Target, the DUF309 domain-containing protein from Bacillus (possibly one domain of it): MYPYSYILFLSYFHGNRDYFECHEVLEEYWKSPEGNSERIWVGLIQTAVGFYHYRRGNLTGAKKMFKKSKNTLTSEQSALEKLGLDAKLYFKLLNEQIKKIENNQPYKSVNLPILDKKLLIECIEVCKEHSWTFGSAEAFPSADIIHKHKMRDRTEVEESRKEAIRKKRKSSF
Starting binder, a 65-residue minibinder and the first reference: MEAFIERAFEEFHRGPPDRAAKAAILERYRAEYERQSRGRPRSSERYIARQILNYLEAQLDDFFD

Here is the predicted structure of the unmutated complex.
């Protein structure tokens, strides 16, 4: 079964395209005993941070982060597959983003290559609960999401996320 | 709808690798989805099936030339 923080990461990434929250939820998990500081989480975080910068017009920062993600994940192909992702297509995605930036192509949202139908359904359901359409290319998030940073008050978001994680752990009995 | 979703997902990923073949697979499943859904009230199962077809169609555009 997948860590619920990973399901939330995928749901933010494909739902409201909140790449900052993608970073925050997995970083918190990576620091936890369960996340065990594993490189796989760092590589996924770097992907999301790449898209965060890309959408904001920071092409230099985006390219740097996509290259870092690719380097980090080079040793993590088996871990990507254990997370229900197509490792080959994941690297193709990263290479394509780098090439698009080098050709001055604008940001466009993409979907990660999920191979596990159950994982995909779980993320669709989480997105539905938030009134997000999973995987939509036409998502135009608010300026608050696009420019989100740590100085914003996130108390309600953090408490809601902690409550959802706690409820998921209990229901897994 | 679960058997429909499973078959669409499996056939797309295990079918021939070229874009035209994968597009033909999705076109068949989209047409069947639309036929089965015509005139019926929305349901969670049909919503999920639709989102999965949308997702696979996006995968085709993003990863297959």
């Amino acid at each position: 079964m997948y860590p619920y923080s990973y399901i939330l990461f995928l749901s933010y990434f494909h739902g409201n395209r909140d790449y900052f929250e993608c970073h925050e939820v997995l970083e918190e998990y990576w620091k936890s005993p369960e996340g065990n500081s594993e490189r796989i989480w760092v590589g996924l975080i770097q992907t999301a941070v790449g898209f965060y910068h890309y959408r904001r017009g920071n092409l230099t920062g985006a390219k740097k982060m996509f290259k870092k993600s690719k380097n980090t994940l080079t040793s993590e192909q088996s871990a990507l597959e254990k997370l229900g992702l197509d490792a080959k297509l994941y690297f193709k995605l990263l290479n394509e983003q780098i090439k698009k930036i080098e050709n001055n192509q604008p940001y466009k949202s993409v979907n990660l290559p999920i191979l596990d139908k159950k994982l995909l359904i779980e993320c669709i359901e989480v997105c539905k609960e938030h009134s997000w359409t999973f995987g939509s290319a036409e998502a135009f998030p608010s300026a608050d999401i696009i420019h989100k940073h740590k100085m914003r008050d996130r108390t309600e978001v953090e408490e809601s996320r902690k409550e959802a994680i706690r409820k998921k752990r209990k229901s897994s009995f | 709808m679960e058997a429909f979703i499973e078959r669409a997902f499996e056939e797309f990923h295990r079918g021939p690798p070229d874009r035209a073949a994968k597009a033909a697979i999705l076109e068949r499943y989209r047409a069947e989805y639309e036929r089965q859904s015509r005139g019926r009230p929305r349901s969670s199962e049909r919503y999920i099936a639709r989102q999965i077809l949308n997702y696979l169609e996006a995968q085709l555009d993003d990863f297959f030339d």

The structures and the binding outcomes in these notes all come from computation; none is a laboratory measurement.

The site on the target combines helical residues, from Leu89 to Glu96 and from Lys117 to Lys128, with two loops, Val110 to Asp116 and Trp132 to Phe134. Leu89, Leu93, Leu120, Ile121 and Ile124 offer greasy surface, while Lys92, Lys117, Glu125 and Lys128 add charge. The binder meets it with helix 1 and helix 3. In each step, the substituted residues are the binder's and the residues they contact are the target's. Each step is compared with the reference, the best design so far.

## Step 1: I52F, Y55V, F63M

All three residues sit on helix 3. Ile52 rests against Leu120 and Ile121. Tyr55 contacts Asn111, Leu120 and Phe134, and its side chain hydrogen-bonds to the backbone of Leu112 and Ile114. Phe63 lies against Leu89, Leu93 and Pro113, and its backbone hydrogen-bonds to Lys92.

With I52F, Y55V and F63M in place, the binder is predicted to underperform the reference by a wide margin, so the reference stays. The model gives no reliable placement for the new side chains, so contacts cannot explain the result. Losing the tyrosine's ring and hydroxyl is one possible cause.

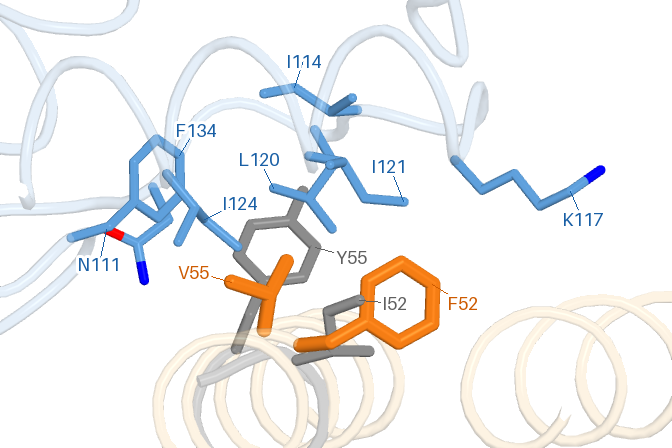
Close-up of Y55V and I52F, with the old side chains in gray, the new ones in orange and target residues, including Leu120, Ile121 and Phe134, in blue. Dashes in these pictures mark polar contacts in a single prediction; only those that persist from model to model count as bonds in the text.

## Step 2: E2R, I48V, I52L

Glu2, on helix 1, has no steady contact with the target. On helix 3, Ile48 touches Ile121 and Glu125, and Ile52 touches Leu120 and Ile121.

The combination of E2R, I48V and I52L is predicted to disfavor binding, and the reference stays. Val48 keeps Ile121 but loses Glu125; Leu52 keeps Leu120 but loses Ile121. Arg2 only grazes Ile121 and Glu125, and the binder's Ile5 loses Lys117. The shorter valine at position 48 probably covers less of the target.

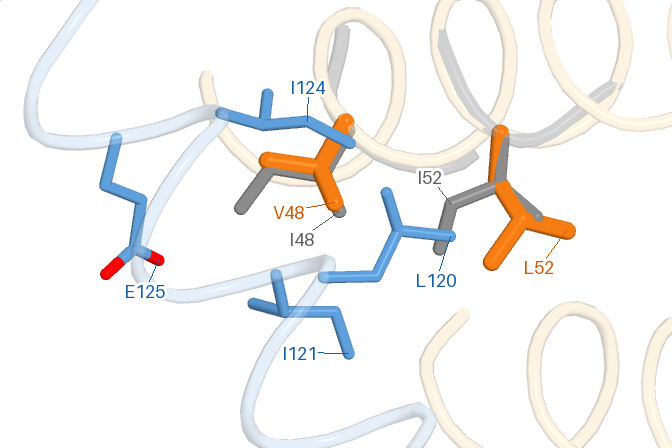
Close-up of I52L and I48V beside the target's Leu120, Ile121, Ile124 and Glu125.

## Step 3: F9W, S44N

Phe9, on helix 1, lies against Leu115, Asp116, Lys117 and Leu120. Ser44, at the other end of the interface on helix 3, makes only slight contact with Lys128.

With F9W and S44N, binding is predicted to improve. Trp9 keeps Leu115, Lys117 and Leu120, though not Asp116, and Asn44 hydrogen-bonds to Lys128. Some contacts from Glu6 and His13 fade. The larger aromatic ring and the new polar contact may both help, but the pair is not separated here. Both substitutions carry forward, so the reference now has Trp9 and Asn44.

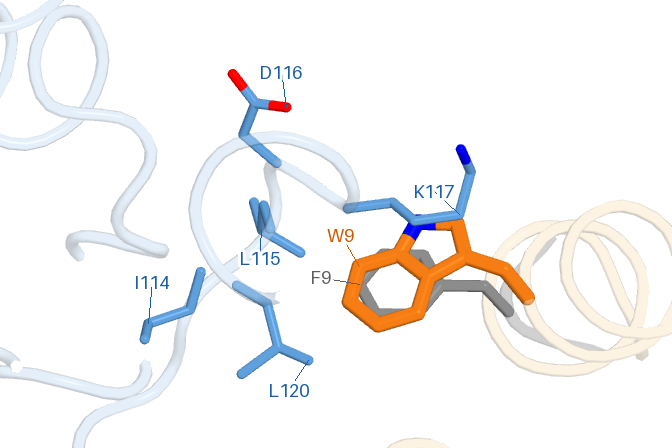
Close-up of F9W beside the target's Leu115, Asp116, Lys117 and Leu120.

## Step 4: W9F, F63M

This step returns position 9 to phenylalanine and changes Phe63 again. Trp9 contacts Leu115, Lys117 and Leu120; Phe63 contacts Leu89, Leu93 and Pro113, with its backbone bonded to Lys92.

The binder with W9F and F63M should, by prediction, bind the target less avidly than the reference, which stays. Phe9 regains Asp116 but loses Leu120. Met63 keeps only Leu89, while the backbone bond to Lys92 shifts to the binder's Asp62. Both changes remove an aromatic ring or shrink one, which may explain the loss, though neither is isolated.

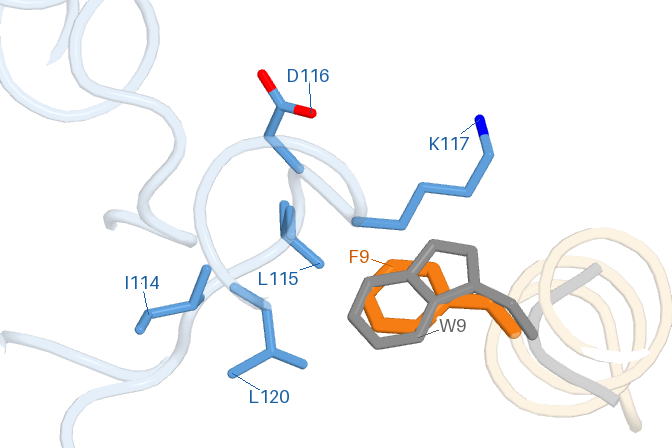
Close-up of W9F beside the target's Leu115, Asp116, Lys117 and Leu120.

## Step 5: I5Y, Y55L

Ile5, on helix 1, touches Lys117. Tyr55 holds Asn111, Leu120 and Phe134 and hydrogen-bonds to the backbone of Leu112 and Ile114.

With I5Y and Y55L in place, the binder is predicted to fall far short of the reference, which is kept. Tyr5 moves to Ile121. Leu55 still reaches all three of the tyrosine's packing partners, but both hydrogen bonds are gone. Leucine offers neither an aromatic ring nor a hydroxyl, a likely part of the loss.

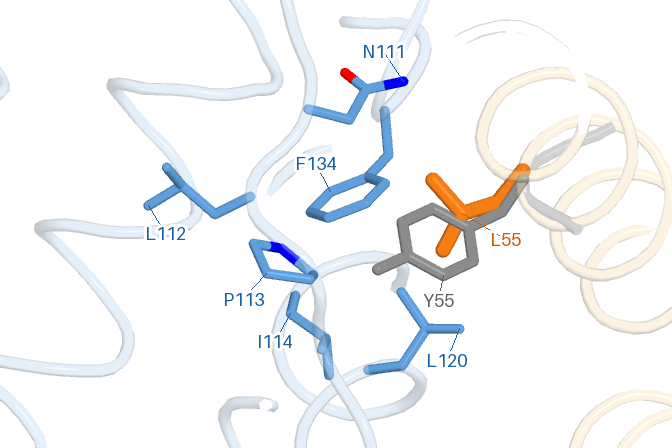
Close-up of Y55L beside the target's Asn111, Leu112, Ile114, Leu120 and Phe134.

## Step 6: E2K, Y47S, Q51K

Glu2 again has no steady partner. On helix 3, Tyr47 lies against Lys128 and Gln51 against Ile124.

The set E2K, Y47S and Q51K is predicted to disfavor binding to the target, and the reference is unchanged. Lys2 finds no steady contact, Ser47 loses Lys128, and Lys51 keeps Ile124. Serine is probably too small to replace the tyrosine's contact, but the three changes cannot be told apart.

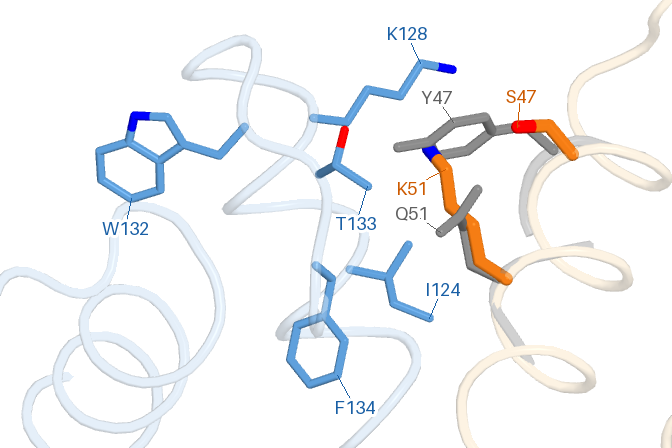
Close-up of Q51K and Y47S beside target residues including Ile124, Lys128 and Phe134.

## Step 7: I48A, Y55H

Ile48 now touches Ile121 and Ile124. Tyr55 keeps its packing and its two hydrogen bonds to the loop backbone.

With I48A and Y55H, binding is predicted to weaken greatly, and the reference stays. Ala48 has only a faint contact with Ile124. His55 keeps Leu120 but loses Asn111, Phe134 and both hydrogen bonds. Both new side chains are smaller, which likely leaves greasy target surface uncovered.

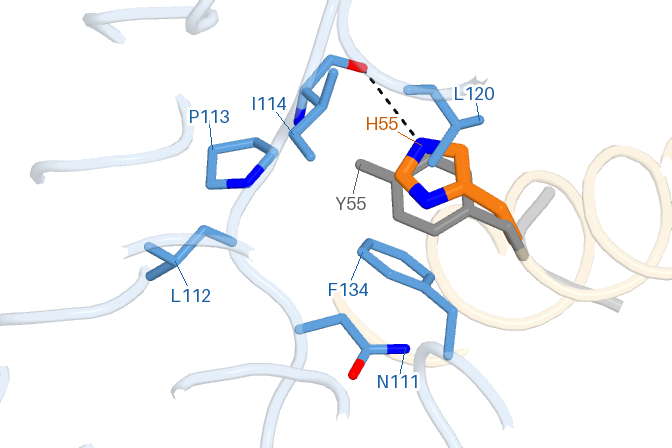
Close-up of Y55H beside the target's Asn111, Leu112, Ile114, Leu120 and Phe134.

## Step 8: I52T, F63L

Ile52 contacts Ile121. Phe63 contacts Leu89, Leu93 and Pro113, and its backbone bonds to Lys92.

The binder with I52T and F63L should, on the model's account, bind far less avidly than the reference, which remains in place. Thr52 touches Leu120 instead of Ile121. Leu63 keeps only Leu89, and the bond to Lys92 disappears. Leucine is smaller than phenylalanine and probably fills this end of the site less well; threonine's added polarity may also count.

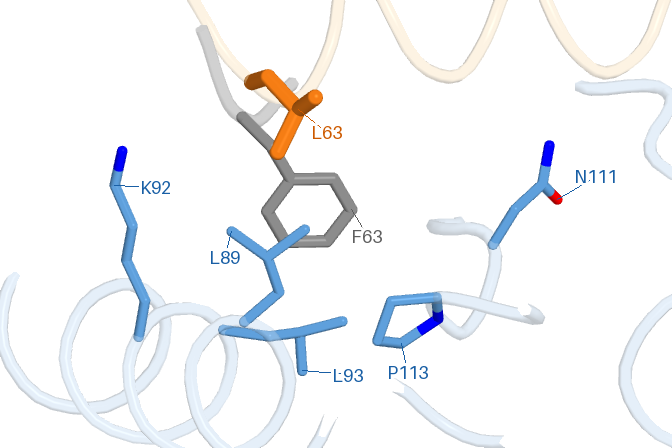
Close-up of F63L beside the target's Leu89, Lys92, Leu93 and Pro113.

## Step 9: Y55V, F63N

Two helix 3 aromatics change together: Tyr55, over Leu120, Phe134 and the 111 to 114 loop, and Phe63, over Leu89, Leu93 and Pro113.

With Y55V and F63N in place, the binder is predicted to underperform the reference badly, and nothing carries forward. Val55 keeps Leu120 and Phe134, and Asn63 keeps only Leu89. The binder's Gln59 gains a side-chain hydrogen bond to the backbone of Ile114, evidently without making up the difference. Two aromatic rings are lost at once, a plausible cause.

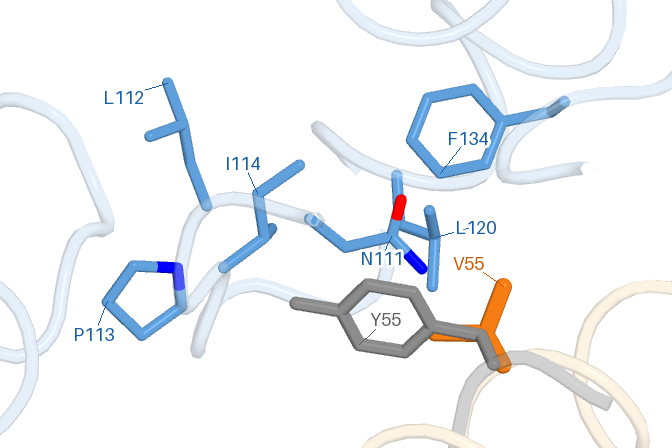
Close-up of Y55V beside the target's Asn111, Leu112, Ile114, Leu120 and Phe134.

## Step 10: N44G, Y55F

Asn44 hydrogen-bonds to Lys128. Tyr55 has its usual packing and its hydrogen bonds to the backbone of Leu112 and Ile114.

The pair N44G and Y55F is predicted to have a roughly neutral influence on binding, so the reference stays. Gly44 leaves only a trace of contact with Lys128. Phe55 lies against Ile114, Leu120 and Phe134, and the binder's Gln59 now hydrogen-bonds to the backbone of Leu112. The retained ring may matter more than the lost hydroxyl.

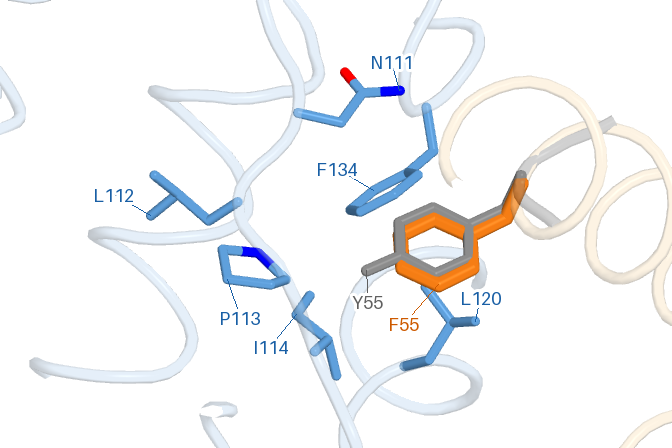
Close-up of Y55F beside the target's Asn111, Leu112, Ile114, Leu120 and Phe134.

## Step 11: I52E, Y55V, F64W

Ile52 touches Ile121, and Tyr55 makes its packing and hydrogen-bond contacts. Phe64, in the loop after helix 3, just brushes Leu89.

With I52E, Y55V and F64W, binding is predicted to weaken severely, and the reference is kept. No new side chain has a dependable modelled position, so there are no contacts to interpret. A charged glutamate in place of isoleucine is a likely poor match for greasy surface, but its share is unknown.

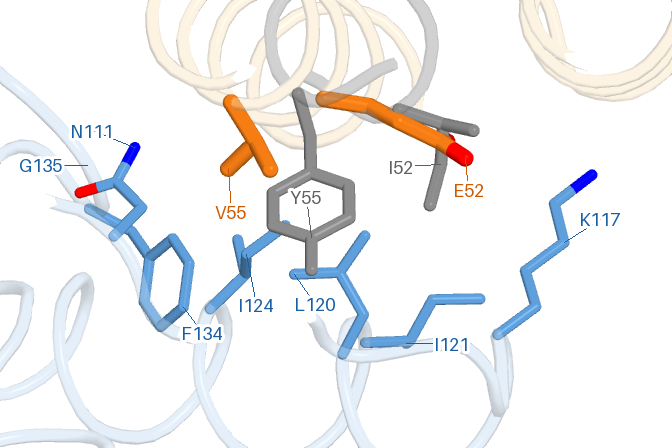
Close-up of Y55V and I52E beside target residues including Leu120, Ile121, Ile124 and Phe134.

## Step 12: E6R, Y55M, F64Y

Glu6, on helix 1, forms a salt bridge with Lys117. Tyr55 holds its central place, and Phe64 grazes Leu89.

The binder with E6R, Y55M and F64Y should, by prediction, bind far less avidly than the reference, which stays. Arg6 hardly meets Lys117, Met55 keeps Asn111, Leu120 and Phe134 but no hydrogen bonds, and Tyr64 changes little. Arginine facing a lysine of like charge is probably unfavorable, and methionine lacks the ring; the two effects are not separated.

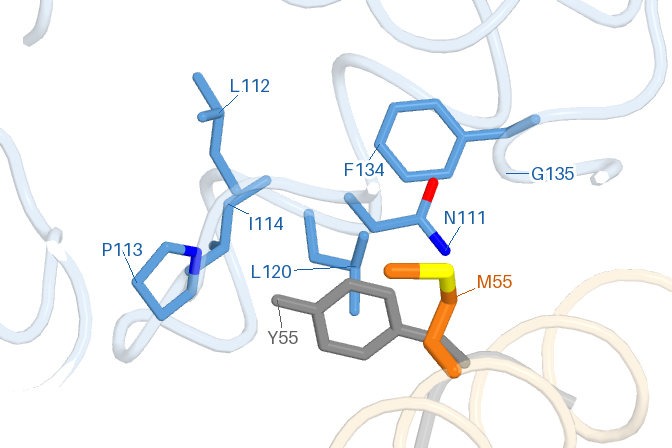
Close-up of Y55M beside target residues including Asn111, Ile114, Leu120 and Phe134.

## Step 13: Q51F, D62Q

Gln51 contacts Ile124. Asp62, near the end of helix 3, has slight contact with Asn111.

With Q51F and D62Q in place, the binder is predicted to roughly match the reference, and neither substitution is adopted. Phe51 adds Thr133 and Phe134 to Ile124. Gln62 touches Val110, and its side chain hydrogen-bonds to the backbone of Asn111. The contacts grow without a predicted gain, and they do not show why.

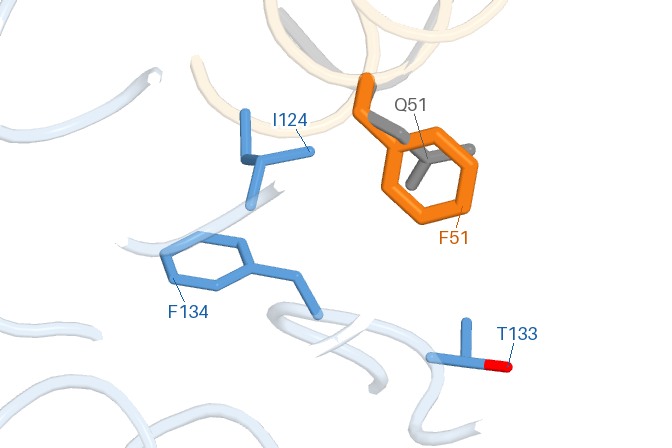
Close-up of Q51F beside the target's Ile124, Thr133 and Phe134.

## Step 14: I52V, Q59H, D62Q

Ile52 touches Ile121. Gln59 lightly meets the loop from Asn111 to Ile114, and Asp62 has slight contact with Asn111.

The set I52V, Q59H and D62Q is predicted to favor binding over the reference. Val52 contacts Leu120, His59 settles against Pro113, and Gln62 reaches Val110 and hydrogen-bonds to the backbone of Asn111. Firmer contact with the loop may help, but no single substitution can be credited. All three carry forward, joining Trp9 and Asn44 in the reference.

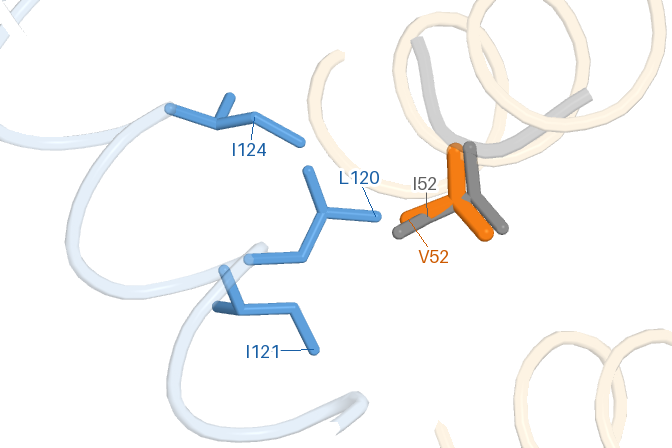
Close-up of I52V beside the target's Leu120, Ile121 and Ile124.

## Step 15: E6L, H13D

Glu6 forms its salt bridge with Lys117; His13, further along helix 1, has faint contact with Leu115.

With E6L and H13D, binding is predicted to hold about steady, and the reference stays. Leu6 rests against Lys117 without the salt bridge, and Asp13 has no steady contact. Leucine's packing may offset the lost charge pairing.

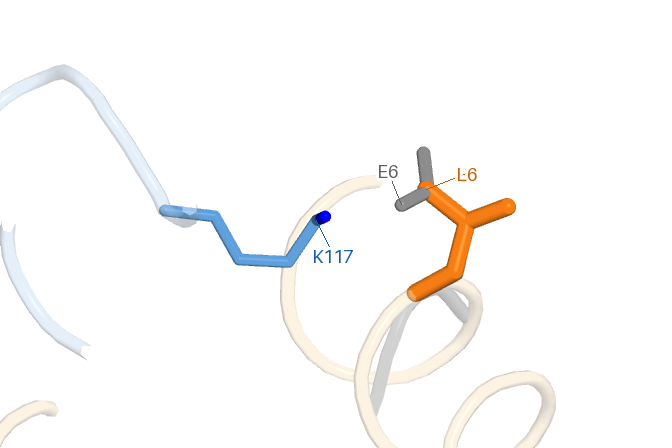
Close-up of E6L beside the target's Lys117.

## Step 16: I5L, A58L

Ile5 touches Lys117. Ala58, on helix 3, has slight contact with Asn111.

The binder with I5L and A58L should, as modelled, bind about as avidly as the reference, which is retained. Leu5 makes light contact with Lys117 and Ile121, and Leu58 with Asn111 and Gly135. Leucine is chemically close to isoleucine, which probably explains the small effect at position 5.

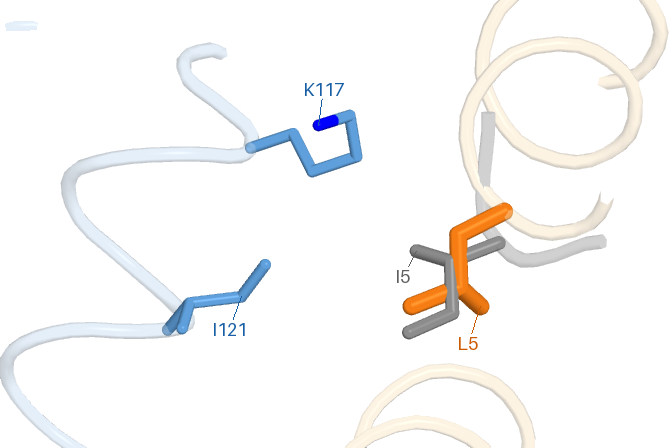
Close-up of I5L beside the target's Lys117 and Ile121.

## Step 17: I48W, Y55W

Ile48 contacts Ile121 and Ile124. Tyr55 contacts Leu120 and Phe134 and hydrogen-bonds to the backbone of Leu112 and Ile114.

With I48W and Y55W in place, the binder is predicted to underperform the reference, which stays. Trp48 packs against Glu125 and hydrogen-bonds to it, but leaves both isoleucines. Trp55 keeps Leu120 and Phe134 and adds Ile114, without the hydrogen bonds. Trading greasy partners for a charged one at position 48 may be costly.

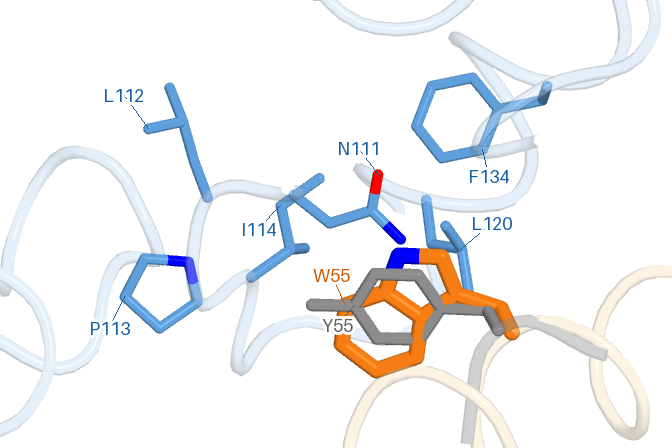
Close-up of Y55W beside the target's Asn111, Leu112, Ile114, Leu120 and Phe134.

## Step 18: H13Q, Q51E

His13 has faint contact with Leu115, and Gln51 lies against Ile124.

The pair H13Q and Q51E is predicted to have a largely neutral influence on binding, and the reference is unchanged. Gln13 still only skims Leu115, and Glu51 keeps Ile124. The contacts hardly change, consistent with the level result.

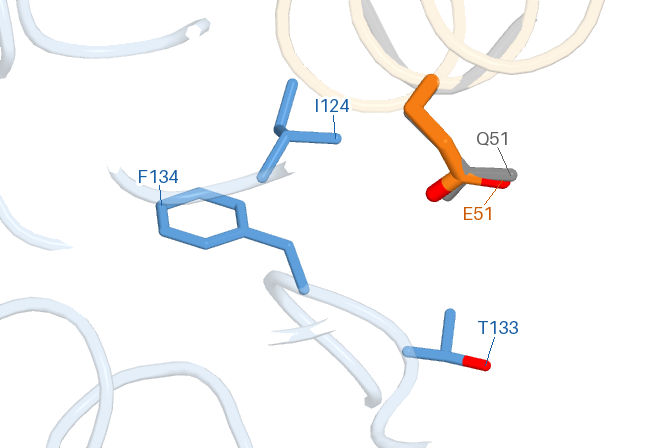
Close-up of Q51E beside the target's Ile124, Thr133 and Phe134.

## The best design

The best design is the one from step 14, with F9W, S44N, I52V, Q59H and D62Q relative to the start. It is predicted to bind better than the starting binder, with a confidently modelled interface.

Final binder: MEAFIERAWEEFHRGPPDRAAKAAILERYRAEYERQSRGRPRSNERYIARQVLNYLEAHLDQFFD

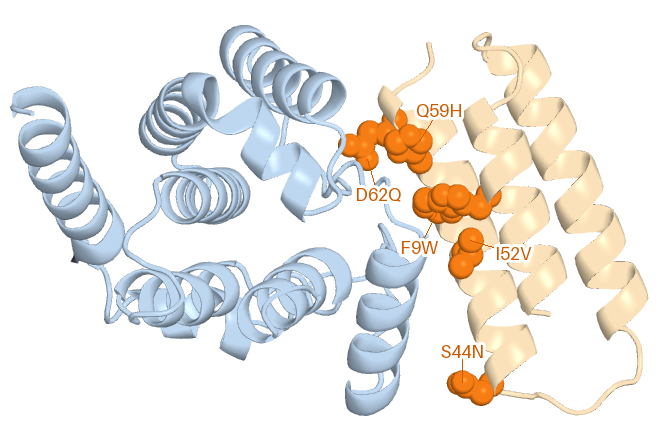
The whole final complex, with the target in pale blue, the binder in pale orange and the side chains that differ from the start as orange spheres.

## What this target wants from a binder

The predictions favor a helix 3 that lays greasy and aromatic side chains along the target. Position 55 is the clearest case: tyrosine or phenylalanine holds up, while every set containing valine, leucine, methionine or histidine there falls far behind. Tryptophan also appears in a weaker design, alongside I48W. The ring seems to matter more than the hydroxyl.

Position 63 favors phenylalanine, against Leu89, Leu93 and Pro113; methionine, leucine and asparagine appear only in losing sets. Position 48 favors isoleucine, against Ile121 and Ile124. Position 52 accepts isoleucine or valine, whereas phenylalanine, leucine, threonine and glutamate all occur in weaker sets. On helix 1, position 9 favors tryptophan over phenylalanine, beside Leu115, Lys117 and Leu120. These readings stay tentative, because every substitution was tested in company.

The edges are more forgiving. Position 5 takes isoleucine or leucine, position 6 glutamate or leucine, and position 51 glutamine, glutamate or phenylalanine. Glutamine at position 62 appears in one level set and one improved set, where it meets the loop at Val110 and Asn111.

The predictions advise against shrinking the aromatics at 55 and 63, placing charge at 52, or adding positive charge at 6, near Lys117. That last caution rests on a single combined step.